Designing a minibinder for an AIG2-like protein

A surface that mixes acidic and hydrophobic side chains poses two problems at once. A binder must shield the nonpolar groups from water, yet leave each nearby carboxylate either hydrated or paired with a polar partner. The target here, a gamma-glutamylcyclotransferase AIG2-like domain-containing protein from Rossellomorea, presents such a surface. All structures and binding effects described below are inferred by computation, not observed in experiments.

Target sequence: MLVFVYGNLRKHERHHALLQNPRTISLQAYVDGILLESVEGHPVMKDGREKVYGELYEVDPSVIDQLNKTKEAIPAKAIKKEATVYTDHGSYVATVFTAVSEDVQGSTIPSGDWKVKNFLAHRPSDILYFAYGSCMDEERFRKAGVHVHFQDCLGAGIVQDFRMDYSFVVDDGGRGDITEVPGESMEGVVYRVNQEAVDYLFEREGVLPGWYRPAFLDVMIDGRVHNNVLTFIVKRKSPETLPPEHYALEILRGSHPYVSDSYHRRLQDQLLGLGMDEKRLHAMLQKIPTLNRDPA

Starting binder, 88 residues: MTLKEVLKELKELLKKIKKKKNEPEKSVRKEISRVQVLMYIIISNVSEKGKKQIQKVLETYFTKEKKNNKPYVKEVEKLIKILEEELK

Predicted starting complex, target first:
């Protein structure tokens, strides 16, 4: 049976084990609704037109019955219903526990994401941030006067079951995004940052106007998985679109010192697949001082 | 964070921005970034009137660079008044 979870049953949250070794369908899924924090401090959802982000799992049917009887993980006033769950790789009908809308009291969570609400409330002093687009290029940080906050670089990070693509369209072309694709992987750069850097990133990524949303992914660094690493994902994806050359260069140049050679070639092939001219791509690669130069 | 807690922090940020009102924009970058995050935290918990008022003030955050921080003082003062009205 499929179950959508959006609160304390999510991966790395306190009640996740109640799903009893579930099969993961999607880690970045959503339903239509409004997420609230109840007066008791619980995540609850009511009907609405916003997105409530969560995770989609396949579980034994007995897990659903146990969750319905066990009030530790689900508010006593929640009802079981079916909802359409949207993911980057399909739509699914799943069980969700939601509140009756007229009975819900609490604060609306603008992000629609319980992990984001907790992150903003707890304000951790030590945050890992995964960059996969132009934020891999240090020049952007220097121009904004925030380079000092991005000095602690942990190196390359790998995210399983996701890919980088160009699913955000602006006036001059595509911009980077994270798309969930089971079986694929992506690479990027991980920084250790503080809350001042986080505030800058929220502004730069246009979180308030709804361009990108903050999200948390597990990232492998030097063979070790780090849970709940901050990143930013396009809120309203568009069909993948060729980026302008200046943006593509930032990605190719910024990634080169960190990502694997095979991933760097994959970035090049991706641009060609979107229609970038081979001669123009070759010219861009010549602007990267160390690429194709050292015989050592 | 509650509306009251956001309002309290906005007032503290205003004090810091006022001390630097004649300085270049970069001198209050972190304060201005924090203002935007605070608005994000509470935007779904104000009235529709308050939401529209906040959105109108924040549109100026995306305008071309400013020569000093006096416009930010005015913008944050407007945000504070909007939130005070929401608390009545």
């Amino acid at each position: 049976m499929l179950v959508f979870v959006y609160g304390n049953l999510r991966k790395h949250e306190r009640h996740h084990a109640l799903l009893q070794n579930p099969r993961t369908i999607s880690l970045q899924a959503y339903v239509d609704g409004i997420l609230l924090e109840s007066v008791e401090g619980h995540p609850v959802m009511k009907d609405g037109r916003e997105k409530v982000y969560g995770e989609l799992y396949e579980v034994d049917p007995s897990v659903i019955d146990q969750l319905n009887k066990t009030k530790e993980a689900i508010p006593a006033k929640a009802i079981k219903k079916e909802a359409t769950v949207y993911t980057d790789h399909g739509s699914y009908v799943a069980t969700v526990f939601t509140a009756v809308s007229e009975d819900v009291q609490g604060s609306t969570i603008p992000s629609g994401d319980w992990k984001v609400k907790n992150f903003l409330a707890h304000r951790p002093s030590d945050i890992l941030y995964f960059a996969y687009g132009s934020c891999m290029d240090e020049e952007r940080f220097r121009k904004a006067g925030v380079h000092v906050h991005f000095q602690d670089c942990l190196g390359a990070g790998i995210v399983q079951d996701f890919r980088m693509d160009y699913s955000f369209v602006v006036d001059d072309g595509g911009r980077g995004d994270i798309t969930e694709v089971p079986g694929e992987s992506m690479e990027g750069v991980v920084y250790r940052v503080n809350q001042e850097a986080v505030d800058y990133l929220f502004e730069r990524e246009g979180v308030l106007p709804g361009w990108y949303r903050p999200a948390f992914l597990d990232v492998m660094i030097d063979g070790r998985v780090h849970n709940n690493v901050l990143t930013f994902i396009v809120k309203r994806k568009s069909p993948e679109t060729l980026p302008p050359e200046h943006y593509a260069l930032e990605i190719l140049r910024g990634s080169h010192p960190y990502v694997s050679d095979s991933y760097h070639r994959r970035l090049q092939d991706q641009l060609l697949g979107l229609g970038m001219d081979e001669k123009r791509l070759h010219a861009m690669l010549q602007k990267i001082p160390t690429l194709n130069r050292d015989p050592a | 964070m509650t509306l009251k807690e956001v309002l309290k922090e906005l007032k503290e940020l205003l004090k810091k921005i006022k001390k630097k009102k004649n300085e270049p924009e970069k001198s209050v970058r972190k304060e201005i970034s924090r203002v935007q995050v605070l608005m994000y935290i509470i935007i779904s918990n104000v009235s529709e009137k308050g939401k529209k008022q906040i959105q109108k003030v924040l549109e100026t955050y995306f305008t071309k660079e400013k020569k000093n921080n006096k416009p930010y003082v005015k913008e944050v003062e407007k945000l504070i008044k909007i939130l005070e009205e929401e608390l009545k």

The binder docks mainly through helix 2, which runs from the target's acidic Glu196, Asp199 and Glu203 to its hydrophobic Leu120, Phe202, Val207 and Leu208. The following loop and helix 3 add further contacts. Each trial modifies the running best, initially the starting design.

Trial 1. Lys30Asp+Ser33Glu alters helix 2, where Lys30 forms a salt bridge with target Glu196, and Ser33 touches target Asp199 and hydrogen-bonds to Glu203. This binder should bind far less avidly than the running best. No reliable docked structure emerges, plausibly because the added carboxylates are repelled by the acidic patch.

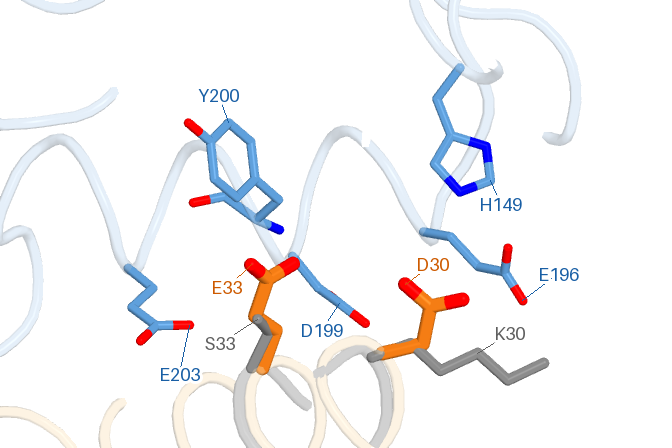
Lys30Asp+Ser33Glu is overlaid on the earlier pose near target Glu196, Asp199 and Glu203, with old side chains gray, new ones orange and target residues blue. Throughout, dashed lines are the polar contacts of just the one model drawn; the text goes by what most predictions agree on, which may be fewer bonds.

Trial 2. Glu25Arg+Lys30Ala replaces Glu25 of helix 2, which has no steady partner, and the lysine paired with target Glu196. The pair improves predicted binding and is carried forward. Ala30 still rests against Glu196, while Arg25 makes no lasting contact in this model. The lysine's salt bridge appears dispensable, and a more positive net charge may suit the acidic surface.

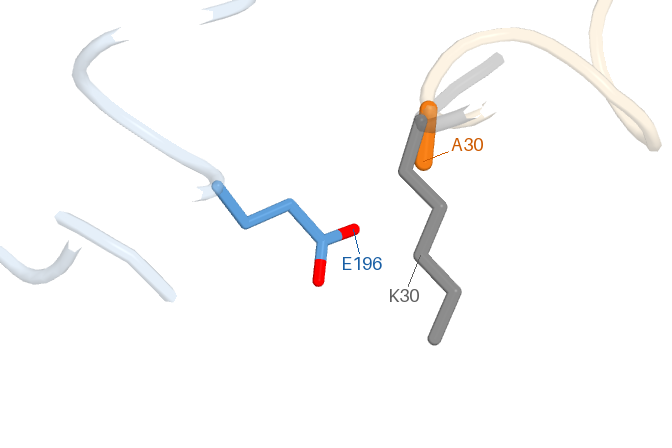
Lys30Ala is shown beside target Glu196.

Trial 3. Arg34Asn+Ser44Tyr changes a helix 2 arginine that pairs with target Asp199 near the like-charged Arg123, and a loop serine lying against target Thr108 and Pro110. The prediction is a large drop in affinity. The binder cannot be placed with confidence, so crowding by the tyrosine and loss of positive charge are only possible explanations.

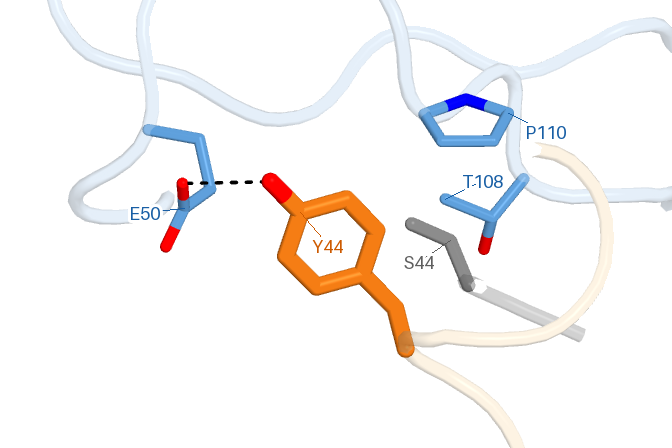
Ser44Tyr is shown with target Glu50, Thr108 and Pro110.

Trial 4. Ser33Ile+Tyr40Glu+Asn45Arg spans helix 2 and the loop. Ser33 bonds to target Glu203, Tyr40 nestles among target Ser111, Leu120, Phe202, Val207 and Leu208, and Asn45 hydrogen-bonds to the backbone of target Thr108. The change greatly decreases computed affinity. No dependable complex results. A carboxylate in the tyrosine's hydrophobic pocket is probably costly, although the other substitutions may contribute.

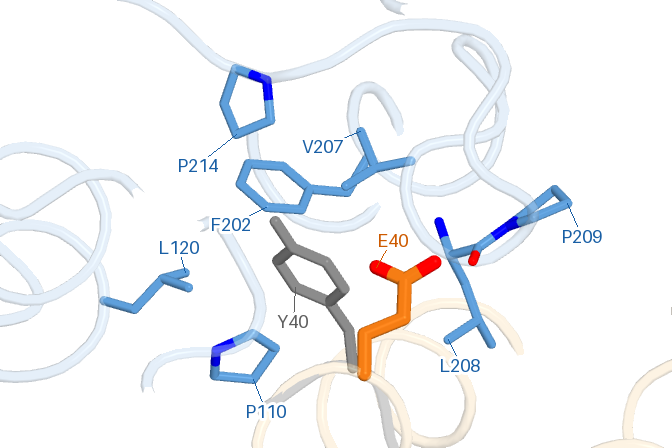
Tyr40Glu is overlaid on the earlier pose among target Leu120, Phe202, Val207 and Leu208.

Trial 5. Lys18Glu+Ser44Gly+Phe62Met involves helix 1, the loop and helix 3. Of the old residues, only Ser44 steadily touches the target at this stage, at Thr108 and Pro110. The variant should bind more avidly, and it becomes the running best. Gly44 merely grazes those two residues, and neither Glu18 nor Met62 holds a contact, so the contacts do not explain the gain.

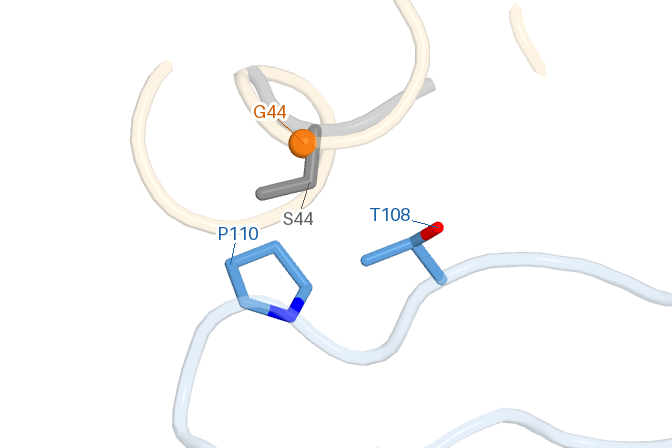
Ser44Gly is shown beside target Thr108 and Pro110.

Trial 6. Ser33Thr+Met39Phe alters the serine bonded to target Glu203 and a helix 2 methionine that just brushes target Leu208. The pair severely weakens predicted binding. The model settles on no clear arrangement. A branched threonine or a rigid phenyl ring may fit poorly, but their effects are not separated.

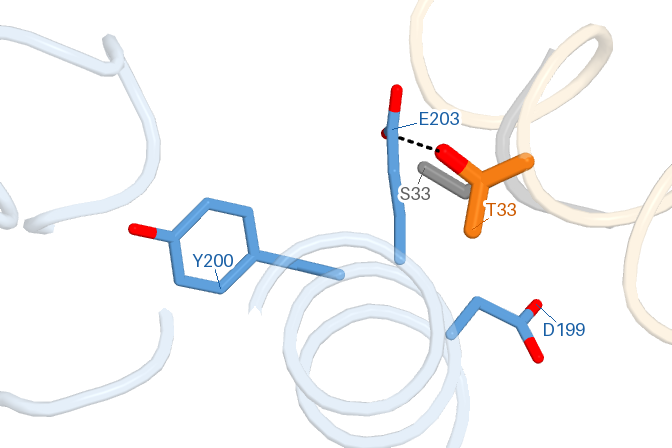
Ser33Thr is shown with target Asp199, Tyr200 and Glu203.

Trial 7. Leu58Ala+Tyr61Phe modifies helix 3, where Leu58 leans on target Leu208 and Tyr61 has no regular target contact. Predicted affinity goes up, and both substitutions are kept. Ala58 still reaches Leu208, which binder Met39 now also meets. Binder Met62 gains target Pro209, while binder Ile43 eases away from target Pro110. Smaller side chains may let the helices settle better around Leu208.

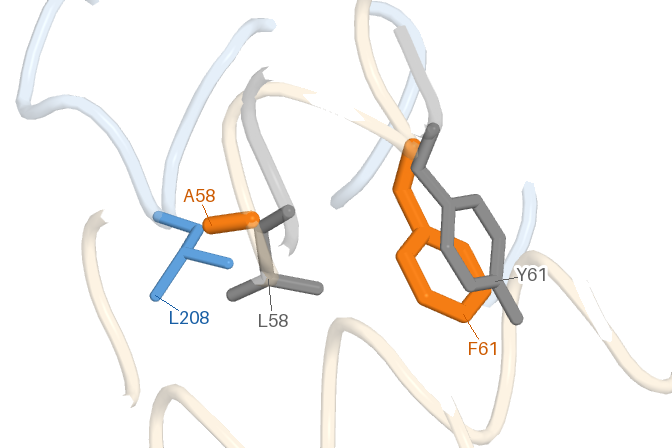
Leu58Ala+Tyr61Phe is shown with target Leu208.

Trial 8. Arg29Trp+Arg34Asp+Val37Met changes the binding face of helix 2. Arg29 now touches target Val146 and pairs with Glu196, Arg34 pairs with target Asp199, and Val37 lies against target Asp199 and Phe202. The change sharply decreases the binder's expected affinity. No convincing binding mode remains. Asp34 would face a like charge, and the bulkier replacements may also be hard to accommodate.

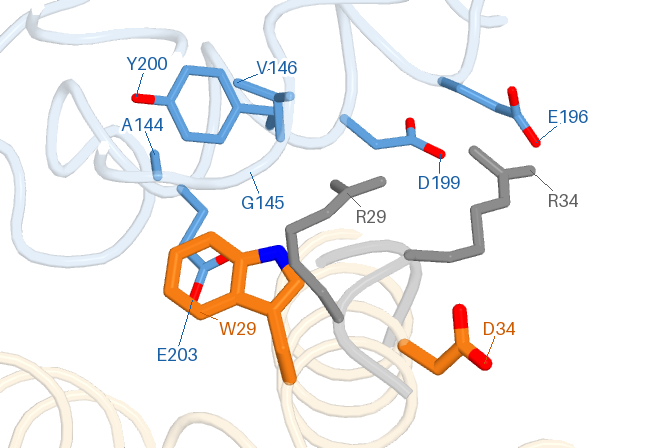
Arg29Trp+Arg34Asp is shown near target Val146, Glu196, Asp199 and Glu203.

Trial 9. Arg25Gln+Val35Thr+Gly44Ser replaces an arginine that by now pairs with target Glu203, a helix 2 valine with no steady partner, and the glycine grazing target Thr108 and Pro110. This binder should bind about as avidly as the running best, which stays in place. Gln25 loses the salt bridge, Ser44 restores fuller loop contact, and binder Arg29 gains a hydrogen bond to the backbone of target Ala144. Unless these effects cancel, neither Arg25 nor Gly44 contributes much more than its replacement.

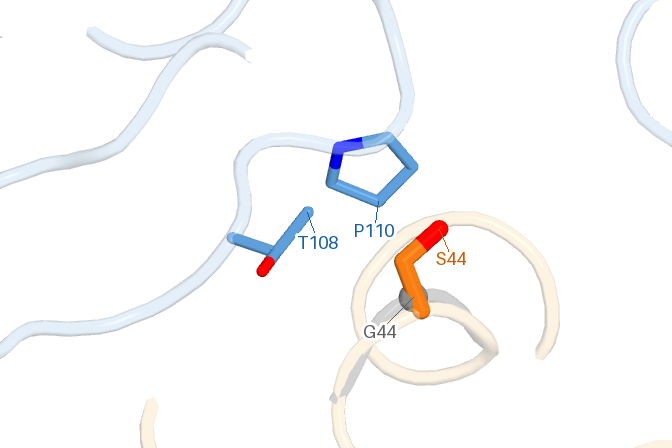
Gly44Ser is shown beside target Thr108 and Pro110.

Trial 10. Ser33Asn+Gln36Arg+Gly44Ala exchanges both helix 2 residues that hydrogen-bond to target Glu203, along with the lightly touching loop glycine. The calculation signals a steep fall in affinity. Asn33 touches target Asp199, Arg36 touches target Glu203, and Ala44 meets target Thr108 and Pro110. Both hydrogen bonds vanish, however, as do the salt bridges of binder Arg25 and Arg34. Covering Glu203 while removing its polar partners is a likely cost.

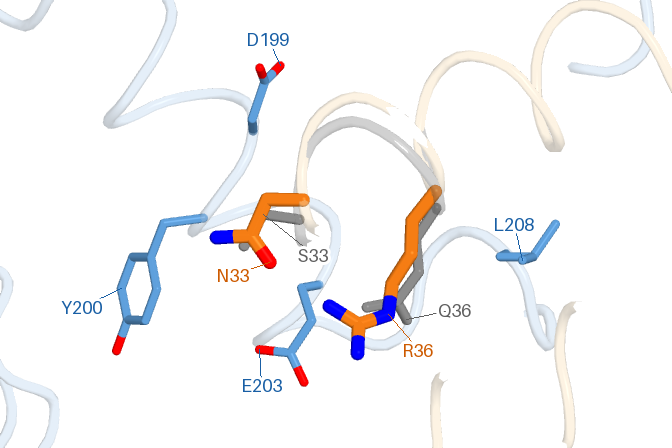
Ser33Asn+Gln36Arg is shown with target Asp199, Tyr200, Glu203 and Leu208.

Trial 11. Arg29Tyr+Tyr40Ile replaces the arginine at target Val146 and Glu196 and the tyrosine in the hydrophobic pocket. The pair greatly weakens modelled binding. Tyr29 lies against target Val146 and Tyr200 without a salt bridge. Ile40 keeps target Val207 and Leu208 but loses Ser111, Leu120 and Phe202, and binder Ala58 and Met62 also lose their contacts. An underfilled pocket is a reasonable explanation, though position 29 may share responsibility.

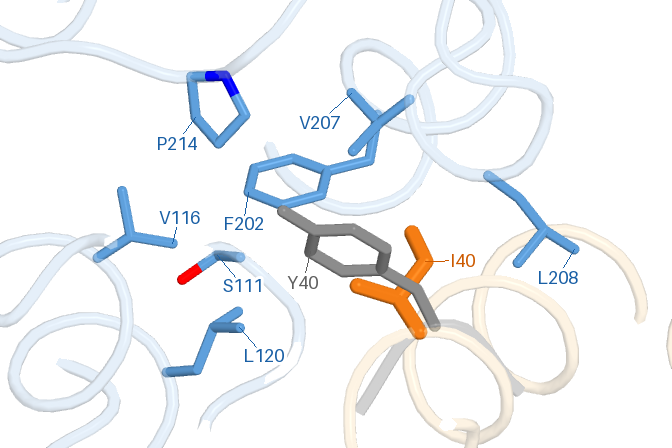
Tyr40Ile is shown among target Ser111, Leu120, Phe202, Val207 and Leu208.

Trial 12. Val37Pro+Ala58Ile alters the valine against target Asp199 and Phe202 and the alanine against target Leu208. The change decreases predicted affinity by a large margin. Both new residues keep those neighbours, but binder Gln36 loses its hydrogen bond to target Glu203, and small gains elsewhere do not compensate. Proline lacks a backbone amide hydrogen and may distort helix 2 next to Gln36, while Ile58 restores bulk removed in trial 7.

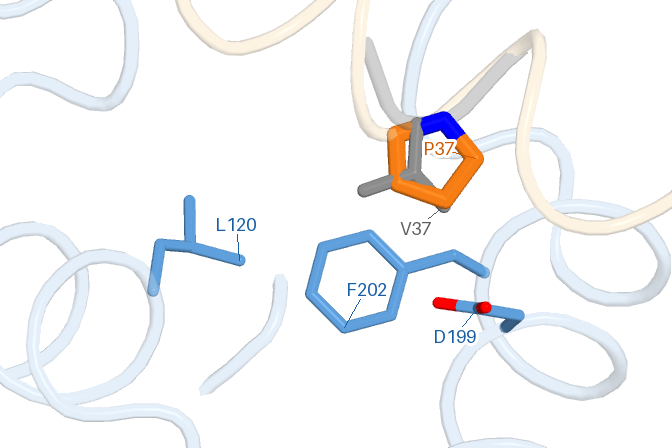
Val37Pro is shown with target Leu120, Asp199 and Phe202.

Trial 13. Arg25Asn+Met62Glu replaces the arginine paired with target Glu203 and the methionine resting on target Pro209. The variant should bind about as avidly as the running best, and it is not adopted. Neither new residue holds a contact, and the packing shifts: binder Ile54 replaces Ala58 at target Leu208, and binder Ile43 returns to target Pro110. Positions 25 and 62 therefore seem peripheral.

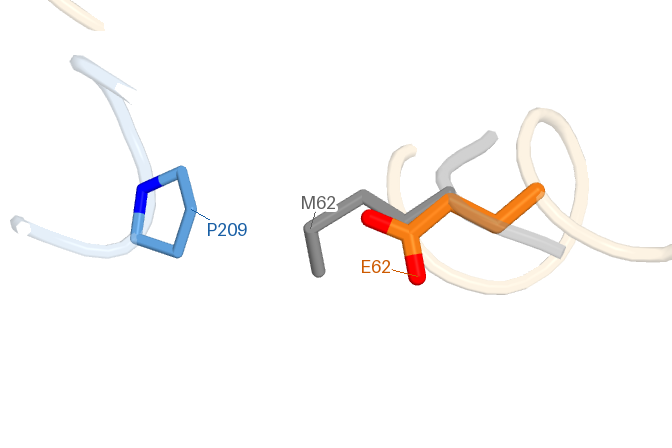
Met62Glu is shown near target Pro209.

Trial 14. Ser33Lys+Tyr40Trp enlarges both the serine bonded to target Glu203 and the pocket tyrosine. The pair is predicted to weaken binding greatly. Yet Lys33 forms a salt bridge with Glu203, and Trp40 keeps the tyrosine's neighbours while adding target Val116 and Pro214. Elsewhere, binder Arg29 loses target Val146. These contacts do not account for so large a loss, although the bigger side chains may fit only under strain.

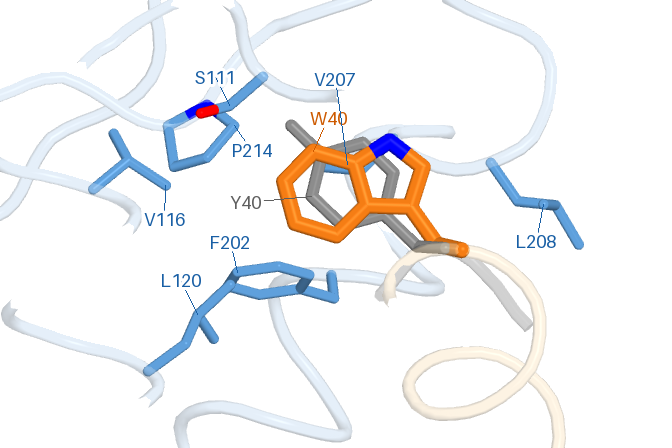
Tyr40Trp is shown among target Val116, Leu120, Phe202, Leu208 and Pro214.

Trial 15. Gln36Arg+Asn45Ala exchanges two amides, the first bonded to target Glu203 and the second to the backbone of target Thr108. Computed affinity falls sharply. Arg36 lies against Glu203 without a hydrogen bond or salt bridge, and Ala45 scarcely reaches Thr108. Either lost bond could matter. As in trial 10, an opposite charge seems a poor replacement for a well-placed amide.

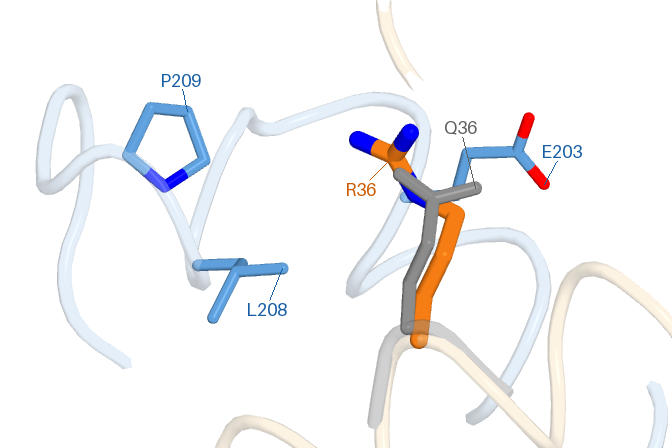
Gln36Arg is shown with target Glu203, Leu208 and Pro209.

Trial 16. Ser33Thr+Asn45Ile replaces the serine at target Asp199 and Glu203 and the asparagine at target Ser107 and Thr108. The change decreases the binder's predicted affinity. Thr33 adds contact with target Tyr200 and Ile45 still touches Thr108, but neither keeps its predecessor's hydrogen bond, and binder Arg34 leaves Asp199. Packing apparently does not repay the lost polar interactions. The loss is milder than in trial 6, which hints that Met39Phe contributed there, although the backgrounds differ.

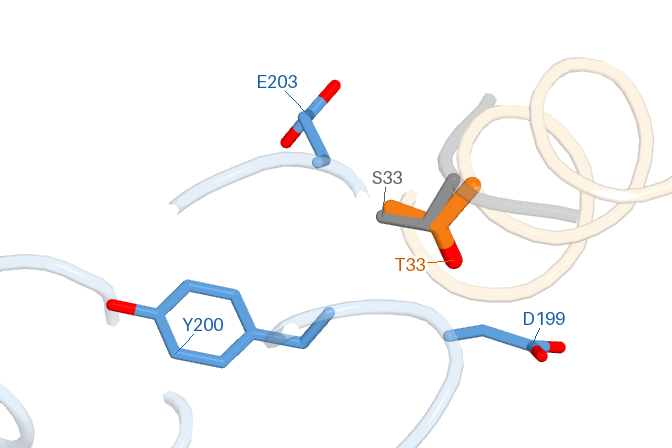
Ser33Thr is shown beside target Asp199, Tyr200 and Glu203.

Trial 17. Arg29Glu+Ser33Gln+Ile43Val changes the arginine paired with target Glu196, the serine bonded to target Glu203, and a helix 2 isoleucine that skims target Pro110. This binder should bind about as avidly as the running best, which is retained. Glu29 sits near the like-charged Glu203, and binder Arg34 loses target Asp199, but Val43 meets Pro110. Gln33 touches target Asp199 and Tyr200 while preserving the hydrogen bond to Glu203. That bond may matter more than the arginine salt bridges, although the added packing could be offsetting their loss.

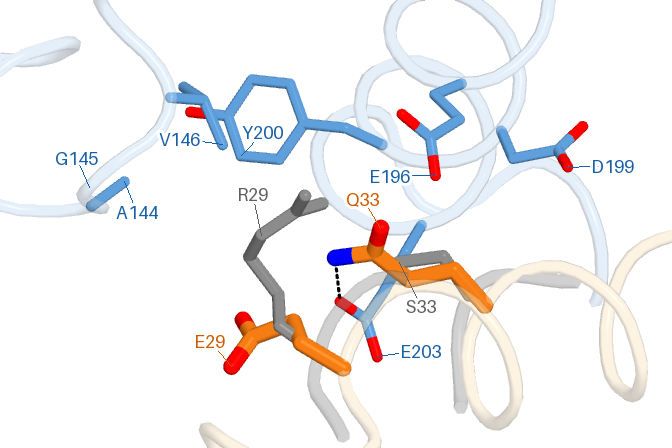
Arg29Glu+Ser33Gln is shown near target Val146, Glu196, Asp199, Tyr200 and Glu203.

The best design overall comes from trial 7. It carries Lys18Glu+Glu25Arg+Lys30Ala+Ser44Gly+Leu58Ala+Tyr61Phe+Phe62Met, has a confidently modelled interface, and is predicted to bind far better than the starting design.

Final sequence: MTLKEVLKELKELLKKIEKKKNEPRKSVRAEISRVQVLMYIIIGNVSEKGKKQIQKVAETFMTKEKKNNKPYVKEVEKLIKILEEELK

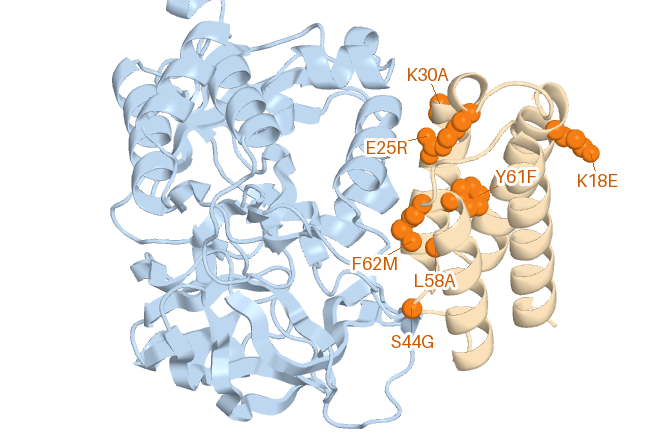
The final complex shows the target in pale blue and the binder in pale orange, with side chains that differ from the start as orange spheres.

The predictions favor keeping the core of helix 2 and adjusting its surroundings, though every substitution was tested alongside others and individual roles remain inferences. In the binder, that core is Tyr40 in the hydrophobic pocket, Val37 against target Asp199 and Phe202, and two neutral hydrogen-bond donors for target Glu203: Gln36, and serine or possibly glutamine at 33. In the loop, they favor Asn45 bonded to the backbone of target Thr108, preceded by a small glycine or serine.

Around this core, the models accept alanine at binder positions 30 and 58, with Met39 against target Leu208, and allow some variety at 25, 29, 43 and 62. They disfavor designs with acids at both 30 and 33, asparagine or aspartate at 34, branching next to the backbone at 33, arginine at 36, proline at 37, or glutamate, isoleucine or tryptophan at 40. At this site, predicted binding appears to depend more on close fit and satisfied hydrogen bonds than on extra bulk or extra salt bridges.